User: The target is CcmA, a cell shape determination protein from Pseudomonadota: MESHGGKIEGPFAVDRDLTIHGMVAGQATVRSGCRLVLRGTVTSDLVIEPGAYAAVHGMVNGTVINQGGHVEIHGMVGAVVDTAPSSRTVIAHGAVITRRT
The starting antibody Fv is: VH: EVQLQESGPSLVKPSQTLSLTCSVTGDSITLNRWSWIRKFPGNKLEYMGYINFEGNTRYHPSLKSRISITRDTSKNQYYLQLNSVTTEDTATYYCASNSNYVWGAGTTVTVSS VL: DIVLTQSPATLSVTPGDSVSLSCRASQSVGNHLHWYQQKSHESPRLLIKYAAVRGSGIPSRFSGSGSGTDFTLSINSVETEDFGMYFCQQQGRYTTTFGGGTKLEIK

Here is the predicted structure of the unmutated complex.
């Protein structure tokens, strides 16, 4: 799986399987059929398209918006919203949701 | 909580350069993308351009010959310069953060003799 | 550029009415469409991001729906503080554009 350790300008599309150790400065979107492992930070929202996968071990300062994919939250996120019946979001033991919306 | 505040002159003469400052608190301008947007009389909005976290800029094609967006990271401020203004540049000017979905309060600039 | 067409241009209602505002894109923007409210002499306020997700602190009477090219902002039981301008914004892969706005006014 490809790995990226630097800063990435958002809005940023994850259009292939990717591990991010660095930072997305803005929003990120995981395209259908793609897998993200986030060990670094997304400073705004993380959007998961239908048929996409994300594992959040690092931080999402904004909202994790699951539009019909599979999301596992292990780290720290601001909020979580599922927008489709097919959204599958798993909040692991020890995950932190920091905002009361 | 990110806050943005525009400052600059409210009146500029035709052919002069319009210069505005955006002061940012609650976030570093070395993170994210920072924008200028204007609203004309009649409520039409135009996205003018942005400066990104690397200091690189992108401008609306219709403004590219006249616009400059710069920043001062030590002051946490970014700037708009619009050269050779005409009365058609009369508008309310906003700075904005797309990453935080936050706009400044806006500053109205009239271009008039 | 992606053109966003909002309708109606003006919507006159009585507090308590429920309303829908339309934003139509000239080509698909997926779900990358946001709604803002702007009252006179105020900064724009995020209502809805990504077509359907309410911004922080936004009352539940506001909701958004749609994808691709056709988007709707709904306000259940309009309150007096809701009168003002509403505009959509696309934040797609390319140049950001805005709709022309809908004015919500008291009948």
């Amino acid at each position: 799986m490809e790995s990226h350790g630097g800063k990435i300008e958002g809005p940023f599309a994850v259009d292939r399987d990717l591990t991010i150790h660095g930072m997305v400065a803005g929003q990120a979107t995981v395209r259908s059929g793609c897998r993200l492992v986030l060990r670094g930070t997304v400073t705004s929202d993380l959007v998961i398209e239908p048929g996409a996968y994300a594992a959040v071990h690092g931080m999402v300062n904004g909202t994790v918006i699951n539009q019909g994919g599979h999301v596992e939250i292990h780290g720290m996120v601001g909020a979580v919203v599922d927008t489709a019946p097919s959204s599958r979001t798993v909040i692991a033991h020890g995950a932190v949701i920091t905002r009361r919306t | 909580e990110v806050q943005l505040q525009e400052s600059g002159p409210s009146l500029v003469k035709p052919s002069q350069t319009l210069s505005l400052t955006c002061s940012v608190t609650g976030d570093s301008i070395t993170l994210n993308r920072w924008s200028w947007i204007r609203k004309f009389p009649g409520n039409k909005l135009e996205y003018m351009g942005y400066i990104n976290f690397e200091g690189n800029t992108r401008y609306h094609p219709s403004l590219k010959s006249r616009i400059s967006i710069t920043r001062d990271t030590s002051k946490n401020q970014y700037y708009l310069q619009l050269n050779s203004v005409t009365t058609e540049d009369t508008a309310t000017y906003y700075c904005a953060s797309n990453s935080n979905y936050v706009w400044g309060a806006g500053t109205t600039v009239t271009v008039s003799s | 550029d992606i053109v966003l067409t909002q309708s109606p241009a003006t919507l006159s209602v009585t507090p308590g009415d429920s309303v829908s505002l339309s934003c139509r894109a000239s080509q698909s923007v997926g779900n990358h469409l946001h709604w803002y409210q702007q009252k006179s002499h105020e900064s724009p306020r995020l209502l809805i991001k990504y077509a359907a997700v309410r911004g922080s602190g936004i009352p539940s009477r506001f909701s958004g729906s749609g994808s691709g090219t056709d988007f709707t902002l709904s306000i259940n039981s309009v309150e007096t503080e809701d009168f003002g301008m509403y505009f959509c914004q696309q934040q797609g892969r390319y140049t950001t554009t805005f709709g022309g706005g809908t004015k919500l006014e008291i009948k």
Where does it sit?

Expert: It is modelled across the target's strands and adjoining loops. The heavy chain meets the area around E9, G26 and S44, and the light chain covers V47, I65 and V81. Both reach Q27 and D45. Numbering is sequential along each chain. All structures and binding outcomes here are computed estimates, not measurements.

User: What does heavy N100R do?

Expert: It is predicted to be very harmful. N100, in CDR-H3, has no stable target contact, yet with arginine the complex cannot be placed reliably. Contacts don't explain this, though a long, charged side chain might disturb the loop.

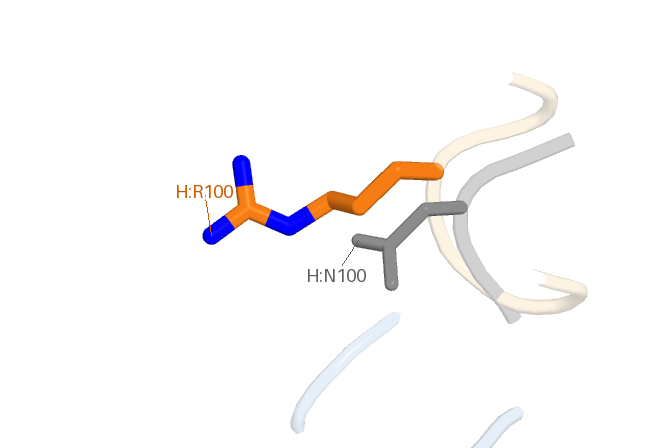
Heavy N100R, with the old side chain gray and the new one orange; target residues, blue in these close-ups, are too distant to appear here. Each close-up shows one of several predicted models, with close polar atoms joined by dashes; the text goes by what most predictions agree on, which may be fewer bonds.

User: And heavy N52G?

Expert: Computed binding goes down sharply. N52, in CDR-H2, hydrogen-bonds to target E9 and rests against it. Glycine has no side chain for either job, which may be why no clear pose emerges.

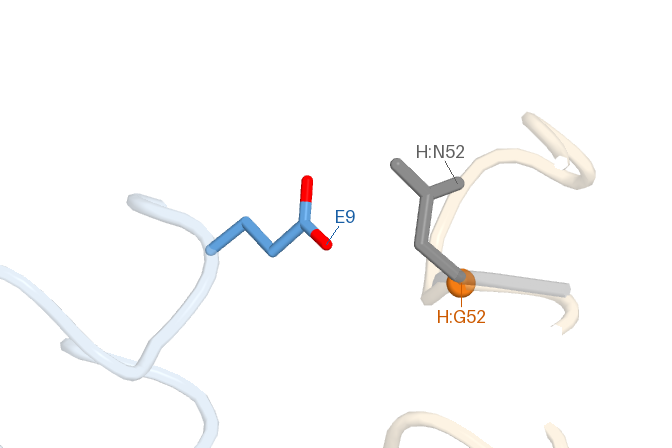
Heavy N52G beside target E9.

User: What about heavy Y101F?

Expert: It comes out far behind in the prediction. This CDR-H3 tyrosine hydrogen-bonds to target Q27 and D45. Phenylalanine keeps the ring but leaves the pose uncertain, suggesting that the hydroxyl matters.

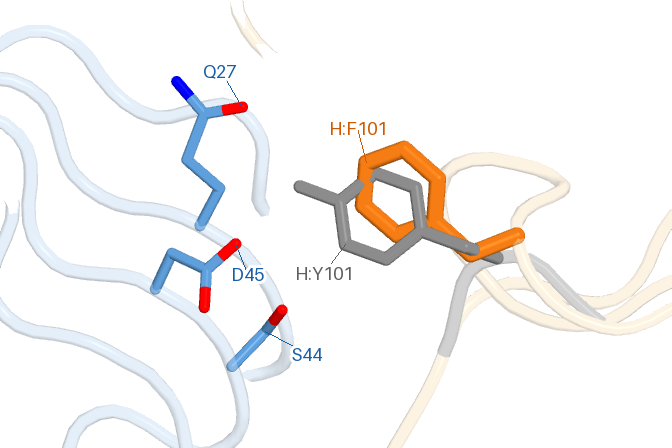
Heavy Y101F with target Q27, S44 and D45.

User: How does heavy N32P fare?

Expert: The predicted effect is strongly negative. N32, in CDR-H1, hydrogen-bonds to target T43 and the backbone of G26. Proline lacks the side-chain amide that probably supplies those bonds, and no dependable pose is found.

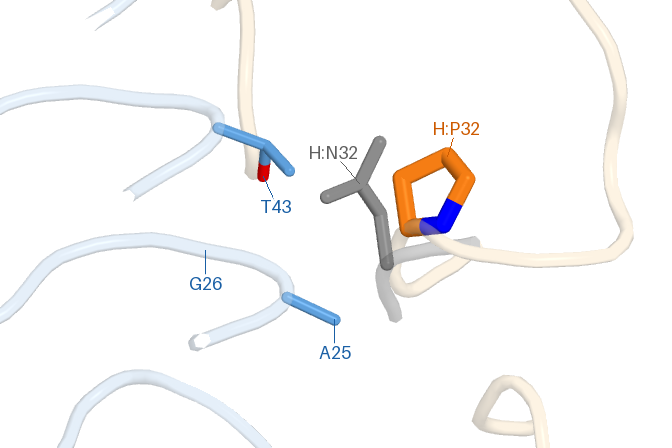
Heavy N32P near target A25, G26 and T43.

User: What about light Y50L with light S56N?

Expert: The pair is predicted to bind much worse. In CDR-L2, Y50 lies against target D45, V47 and I65, while S56 only grazes T101. The variant's placement is unclear. Losing the ring seems the likelier cause, but this round cannot separate the mutations.

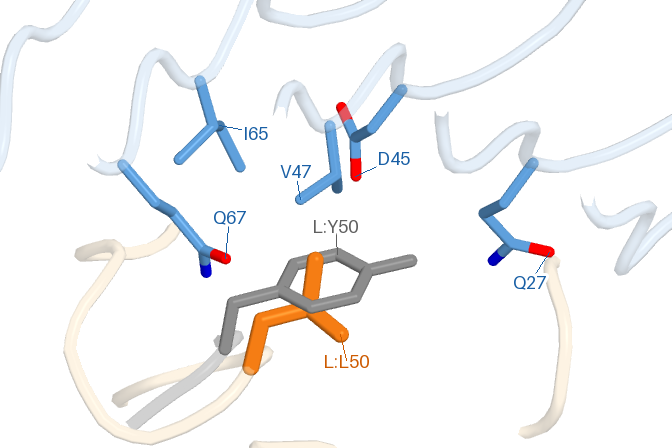
Light Y50L with target D45, V47 and I65.

User: And light K49E with light Y50S?

Expert: Computed binding drops steeply, leaving no trustworthy pose. K49, a framework residue, forms a salt bridge with target D45 and a hydrogen bond to T63. Glutamate would put like charges together, and serine would cover little of the tyrosine's patch. Either could be responsible.

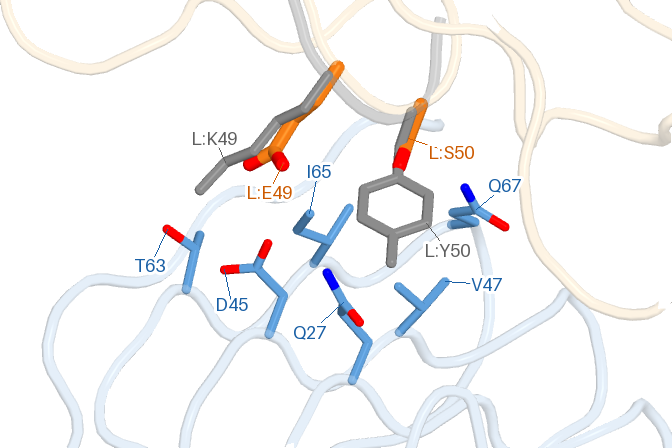
Light K49E and Y50S near target D45, V47, T63 and I65.

User: What does heavy N32V do?

Expert: It is predicted to be very harmful, and the pose is unresolved. Valine is near asparagine's size, but its side chain cannot hydrogen-bond to target G26 or T43. Together with the proline result, this suggests a need for a polar group.

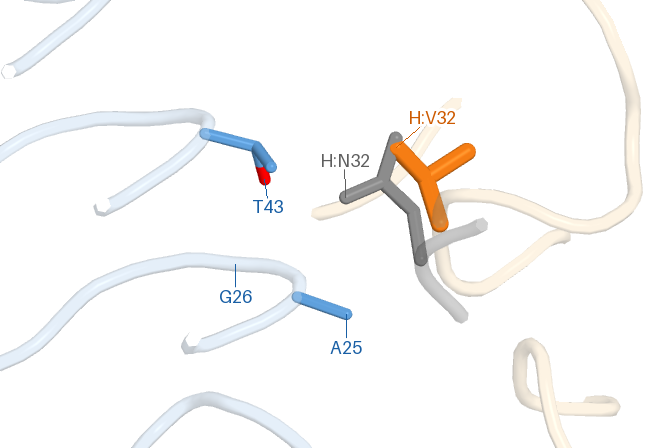
Heavy N32V near target A25, G26 and T43.

User: How about heavy R33Y with heavy N98Q?

Expert: They come out far behind in the prediction. R33, in CDR-H1, forms a salt bridge with target E9, and N98, in CDR-H3, bonds to Q27 through its backbone. The variant has no reliable placement. Losing the positive charge is a plausible cause, though the longer glutamine may contribute.

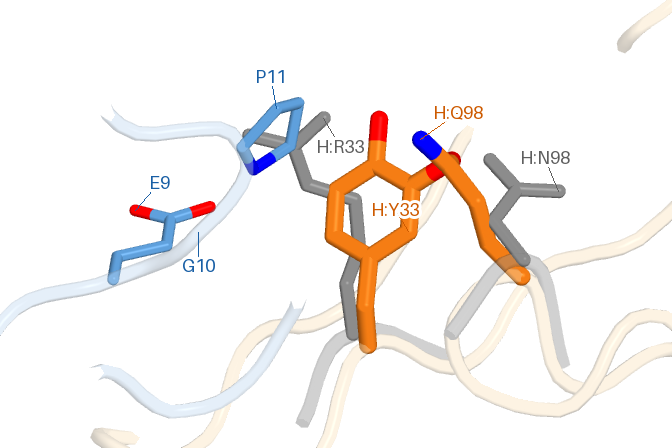
Heavy R33Y and N98Q with target E9, G10 and P11.

User: And heavy N98D with light G55A?

Expert: This pair is predicted to bind better and becomes the baseline. D98 keeps the backbone bond to target Q27, and light position 55, in CDR-L2, has no lasting target contact before or after. The contacts explain neither the gain nor which mutation provides it.

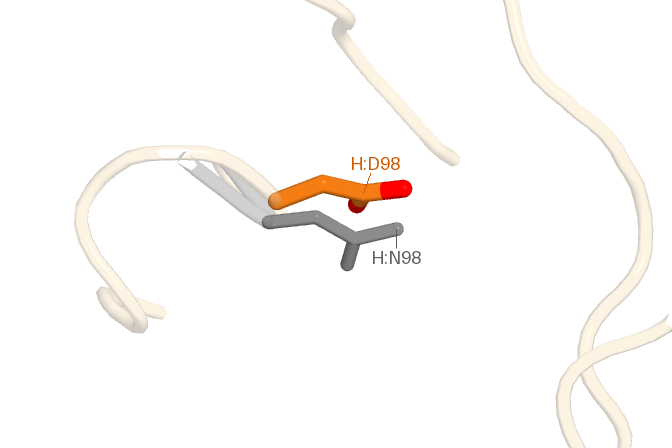
Heavy N98D, with no target residue close enough to draw.

User: What about light H32Y with light K49F?

Expert: The predicted effect is heavily negative, so the baseline stands. H32, in CDR-L1, sits against target T29, where tyrosine may be too large. Phenylalanine cannot replace K49's salt bridge to D45 or its bond to T63. With the pose in doubt, neither mutation can be singled out.

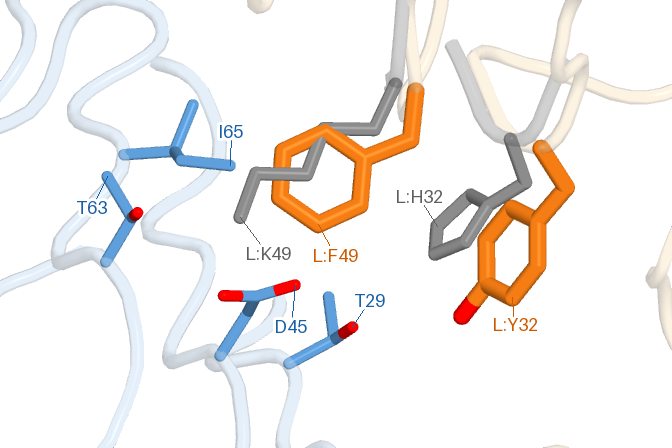
Light H32Y and K49F near target T29, D45 and T63.

User: What does light A51R do?

Expert: Computed binding goes up, and the mutation joins the baseline. The CDR-L2 alanine makes no consistent target contact, whereas arginine just reaches target T83. So faint a touch hardly explains the improvement.

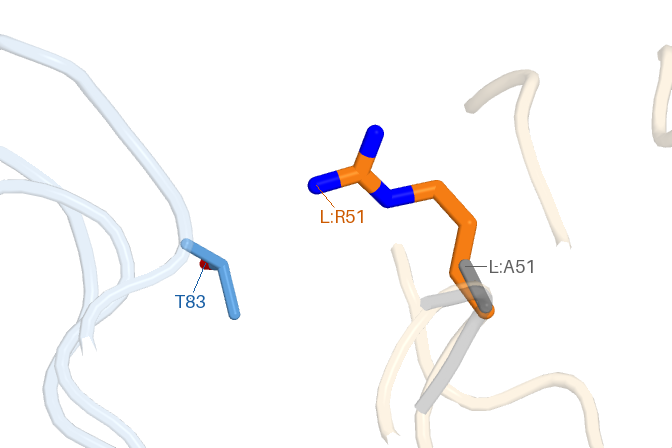
Light A51R beside target T83.

User: And heavy D98G?

Expert: It is predicted to bind far worse, with no settled pose. Glycine could in principle keep the backbone bond to target Q27, so the trouble may be a more flexible CDR-H3. D98 stays.

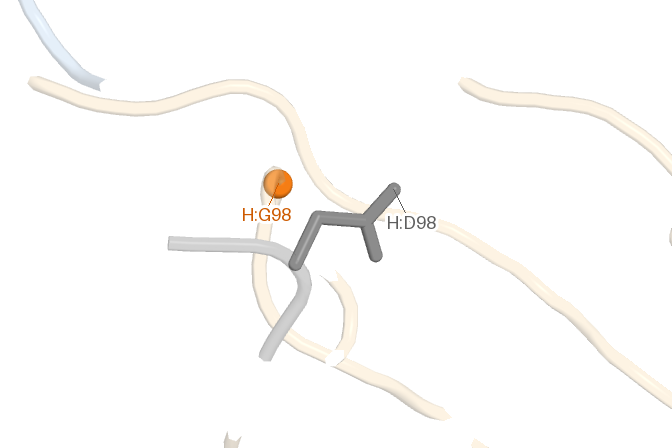
Heavy D98G, with no target residue within drawing range.

User: How do light A52V and light T96V fare together?

Expert: They come out ahead in the prediction, and both enter the baseline. In CDR-L2, valine nestles against target T83, which alanine did not steadily touch. Position 96, in CDR-L3, stays out of regular contact. Elsewhere, light N31 regains a hydrogen bond to target Q67, and light H32 stops packing against T29. The added packing at T83 may help, but it is not tested alone.

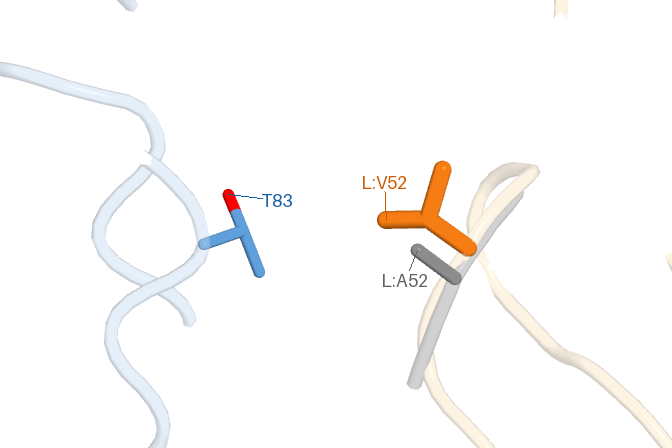
Light A52V beside target T83.

User: What about heavy S99P with light Y50G?

Expert: The combination is predicted to be very harmful, and no convincing pose remains. S99, in CDR-H3, bonds to target S44 through its backbone, which proline would constrain and strip of its NH. Glycine removes the ring of light Y50, which in this baseline also hydrogen-bonds to target D45. Both losses could matter.

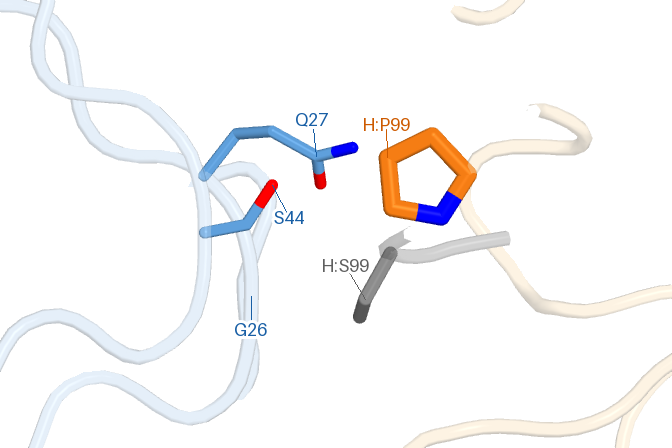
Heavy S99P near target G26, Q27 and S44.

User: And heavy F53T with light Y50S?

Expert: Computed binding falls a long way. F53, in CDR-H2, spans target K7, I8, E9 and A25, but threonine keeps only A25. Serine merely brushes the tyrosine's patch. Heavy N32 also loses its bond to target G26, light H32 meets target P11, and light K49 ends up near the like-charged target R99. Shrinking both rings seems to let the interface shift.

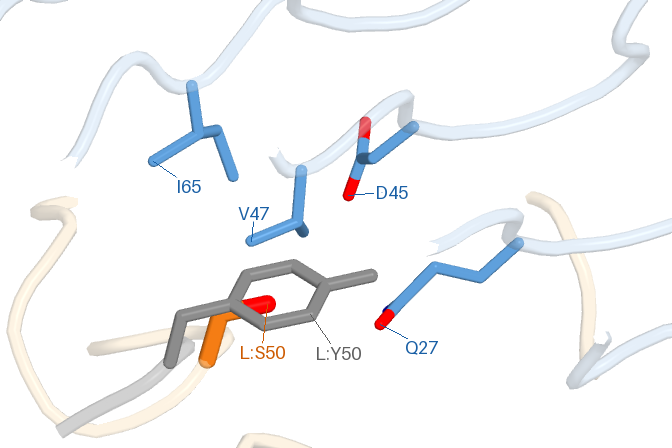
Light Y50S with target Q27, D45, V47 and I65.

User: What about light Y50H with light G92W?

Expert: The pair is predicted to be harmless but no better, so the baseline is unchanged. Histidine keeps the hydrogen bond to target D45 and the packing against D45, V47 and I65, suggesting that another polar ring can serve. In CDR-L3, G92 skims target P11, while tryptophan finds no steady contact.

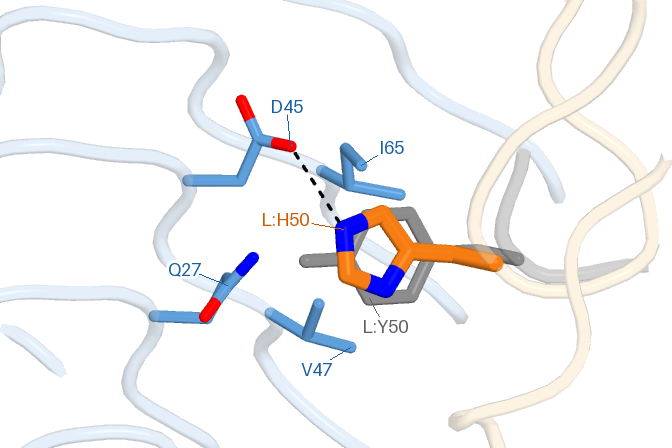
Light Y50H with target Q27, D45, V47 and I65.

User: And heavy L31Y with light R51M?

Expert: Computed binding stays about level, and neither is carried forward. Tyrosine leans on target M23 from CDR-H1, as leucine does. Methionine gives up what is now a glancing contact between R51 and target Q67. Both positions look tolerant, unless opposite effects cancel.

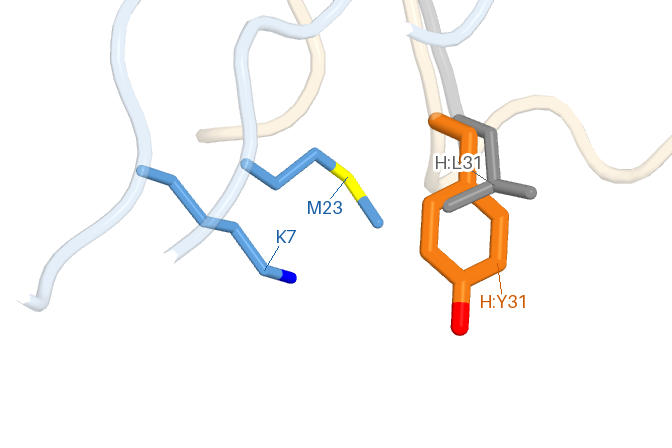
Heavy L31Y near target K7 and M23.

User: What do heavy R33N and heavy F53V do?

Expert: Together they are predicted to bind much worse. Asparagine keeps R33's hydrogen bond to the backbone of target G10 but loses the salt bridge and packing with E9. Valine touches only A25 of the phenylalanine's partners, and heavy N32 loses its bond to target G26. A looser hold around E9 is the likely cause, though each mutation's share is unknown.

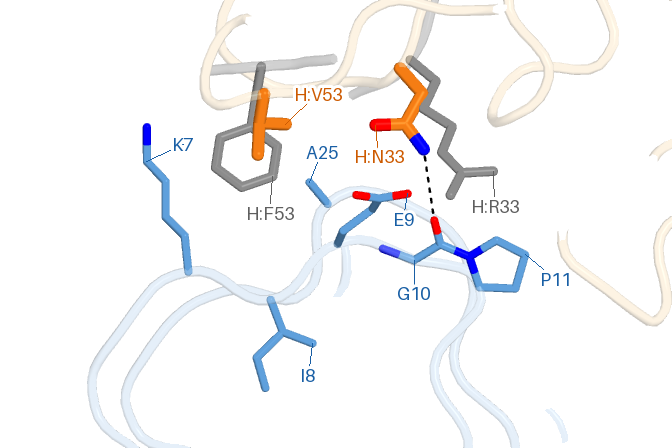
Heavy R33N and F53V with target K7, I8, E9, G10 and A25.

User: Which design is best overall?

Expert: The baseline carrying heavy N98D and light A51R, A52V, G55A and T96V. It is predicted to bind far better than the start, with a confidently modelled interface: VH: EVQLQESGPSLVKPSQTLSLTCSVTGDSITLNRWSWIRKFPGNKLEYMGYINFEGNTRYHPSLKSRISITRDTSKNQYYLQLNSVTTEDTATYYCASDSNYVWGAGTTVTVSS VL: DIVLTQSPATLSVTPGDSVSLSCRASQSVGNHLHWYQQKSHESPRLLIKYRVVRASGIPSRFSGSGSGTDFTLSINSVETEDFGMYFCQQQGRYTVTFGGGTKLEIK

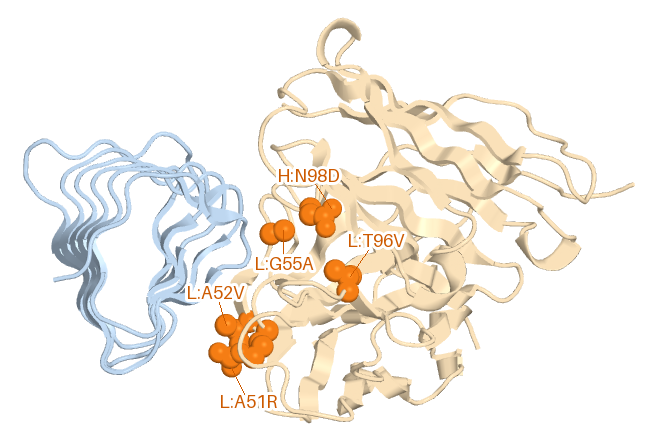
The final complex, target pale blue and binder pale orange, with side chains that differ from the start as orange spheres.

User: What does this target want from a binder?

Expert: On the heavy chain, the predictions favor surrounding target E9 with a positive charge at 33, hydrogen-bonding side chains at 50 and 52, and a broad ring at 53. They also favor asparagine at 32 for target G26 and T43, and tyrosine's hydroxyl at 101 for Q27 and D45.

On the light chain, they favor lysine at 49 against target D45 and a polar ring at 50 lying across V47 and I65. Small hydrophobic side chains at 52 and 53 suit the edge formed by I65, V81 and T83. The support for heavy 33 and 53 and light 49, 50 and 52 comes from paired mutations, while heavy 50 and light 53 rest on modelled contacts alone.

The predictions argue against shrinking those rings to small side chains, removing the charges or hydrogen-bonding groups, and putting glycine at heavy 98 or arginine at heavy 100. The predicted gains come from rounds that keep this core chemistry and alter side chains with little or no previous target contact.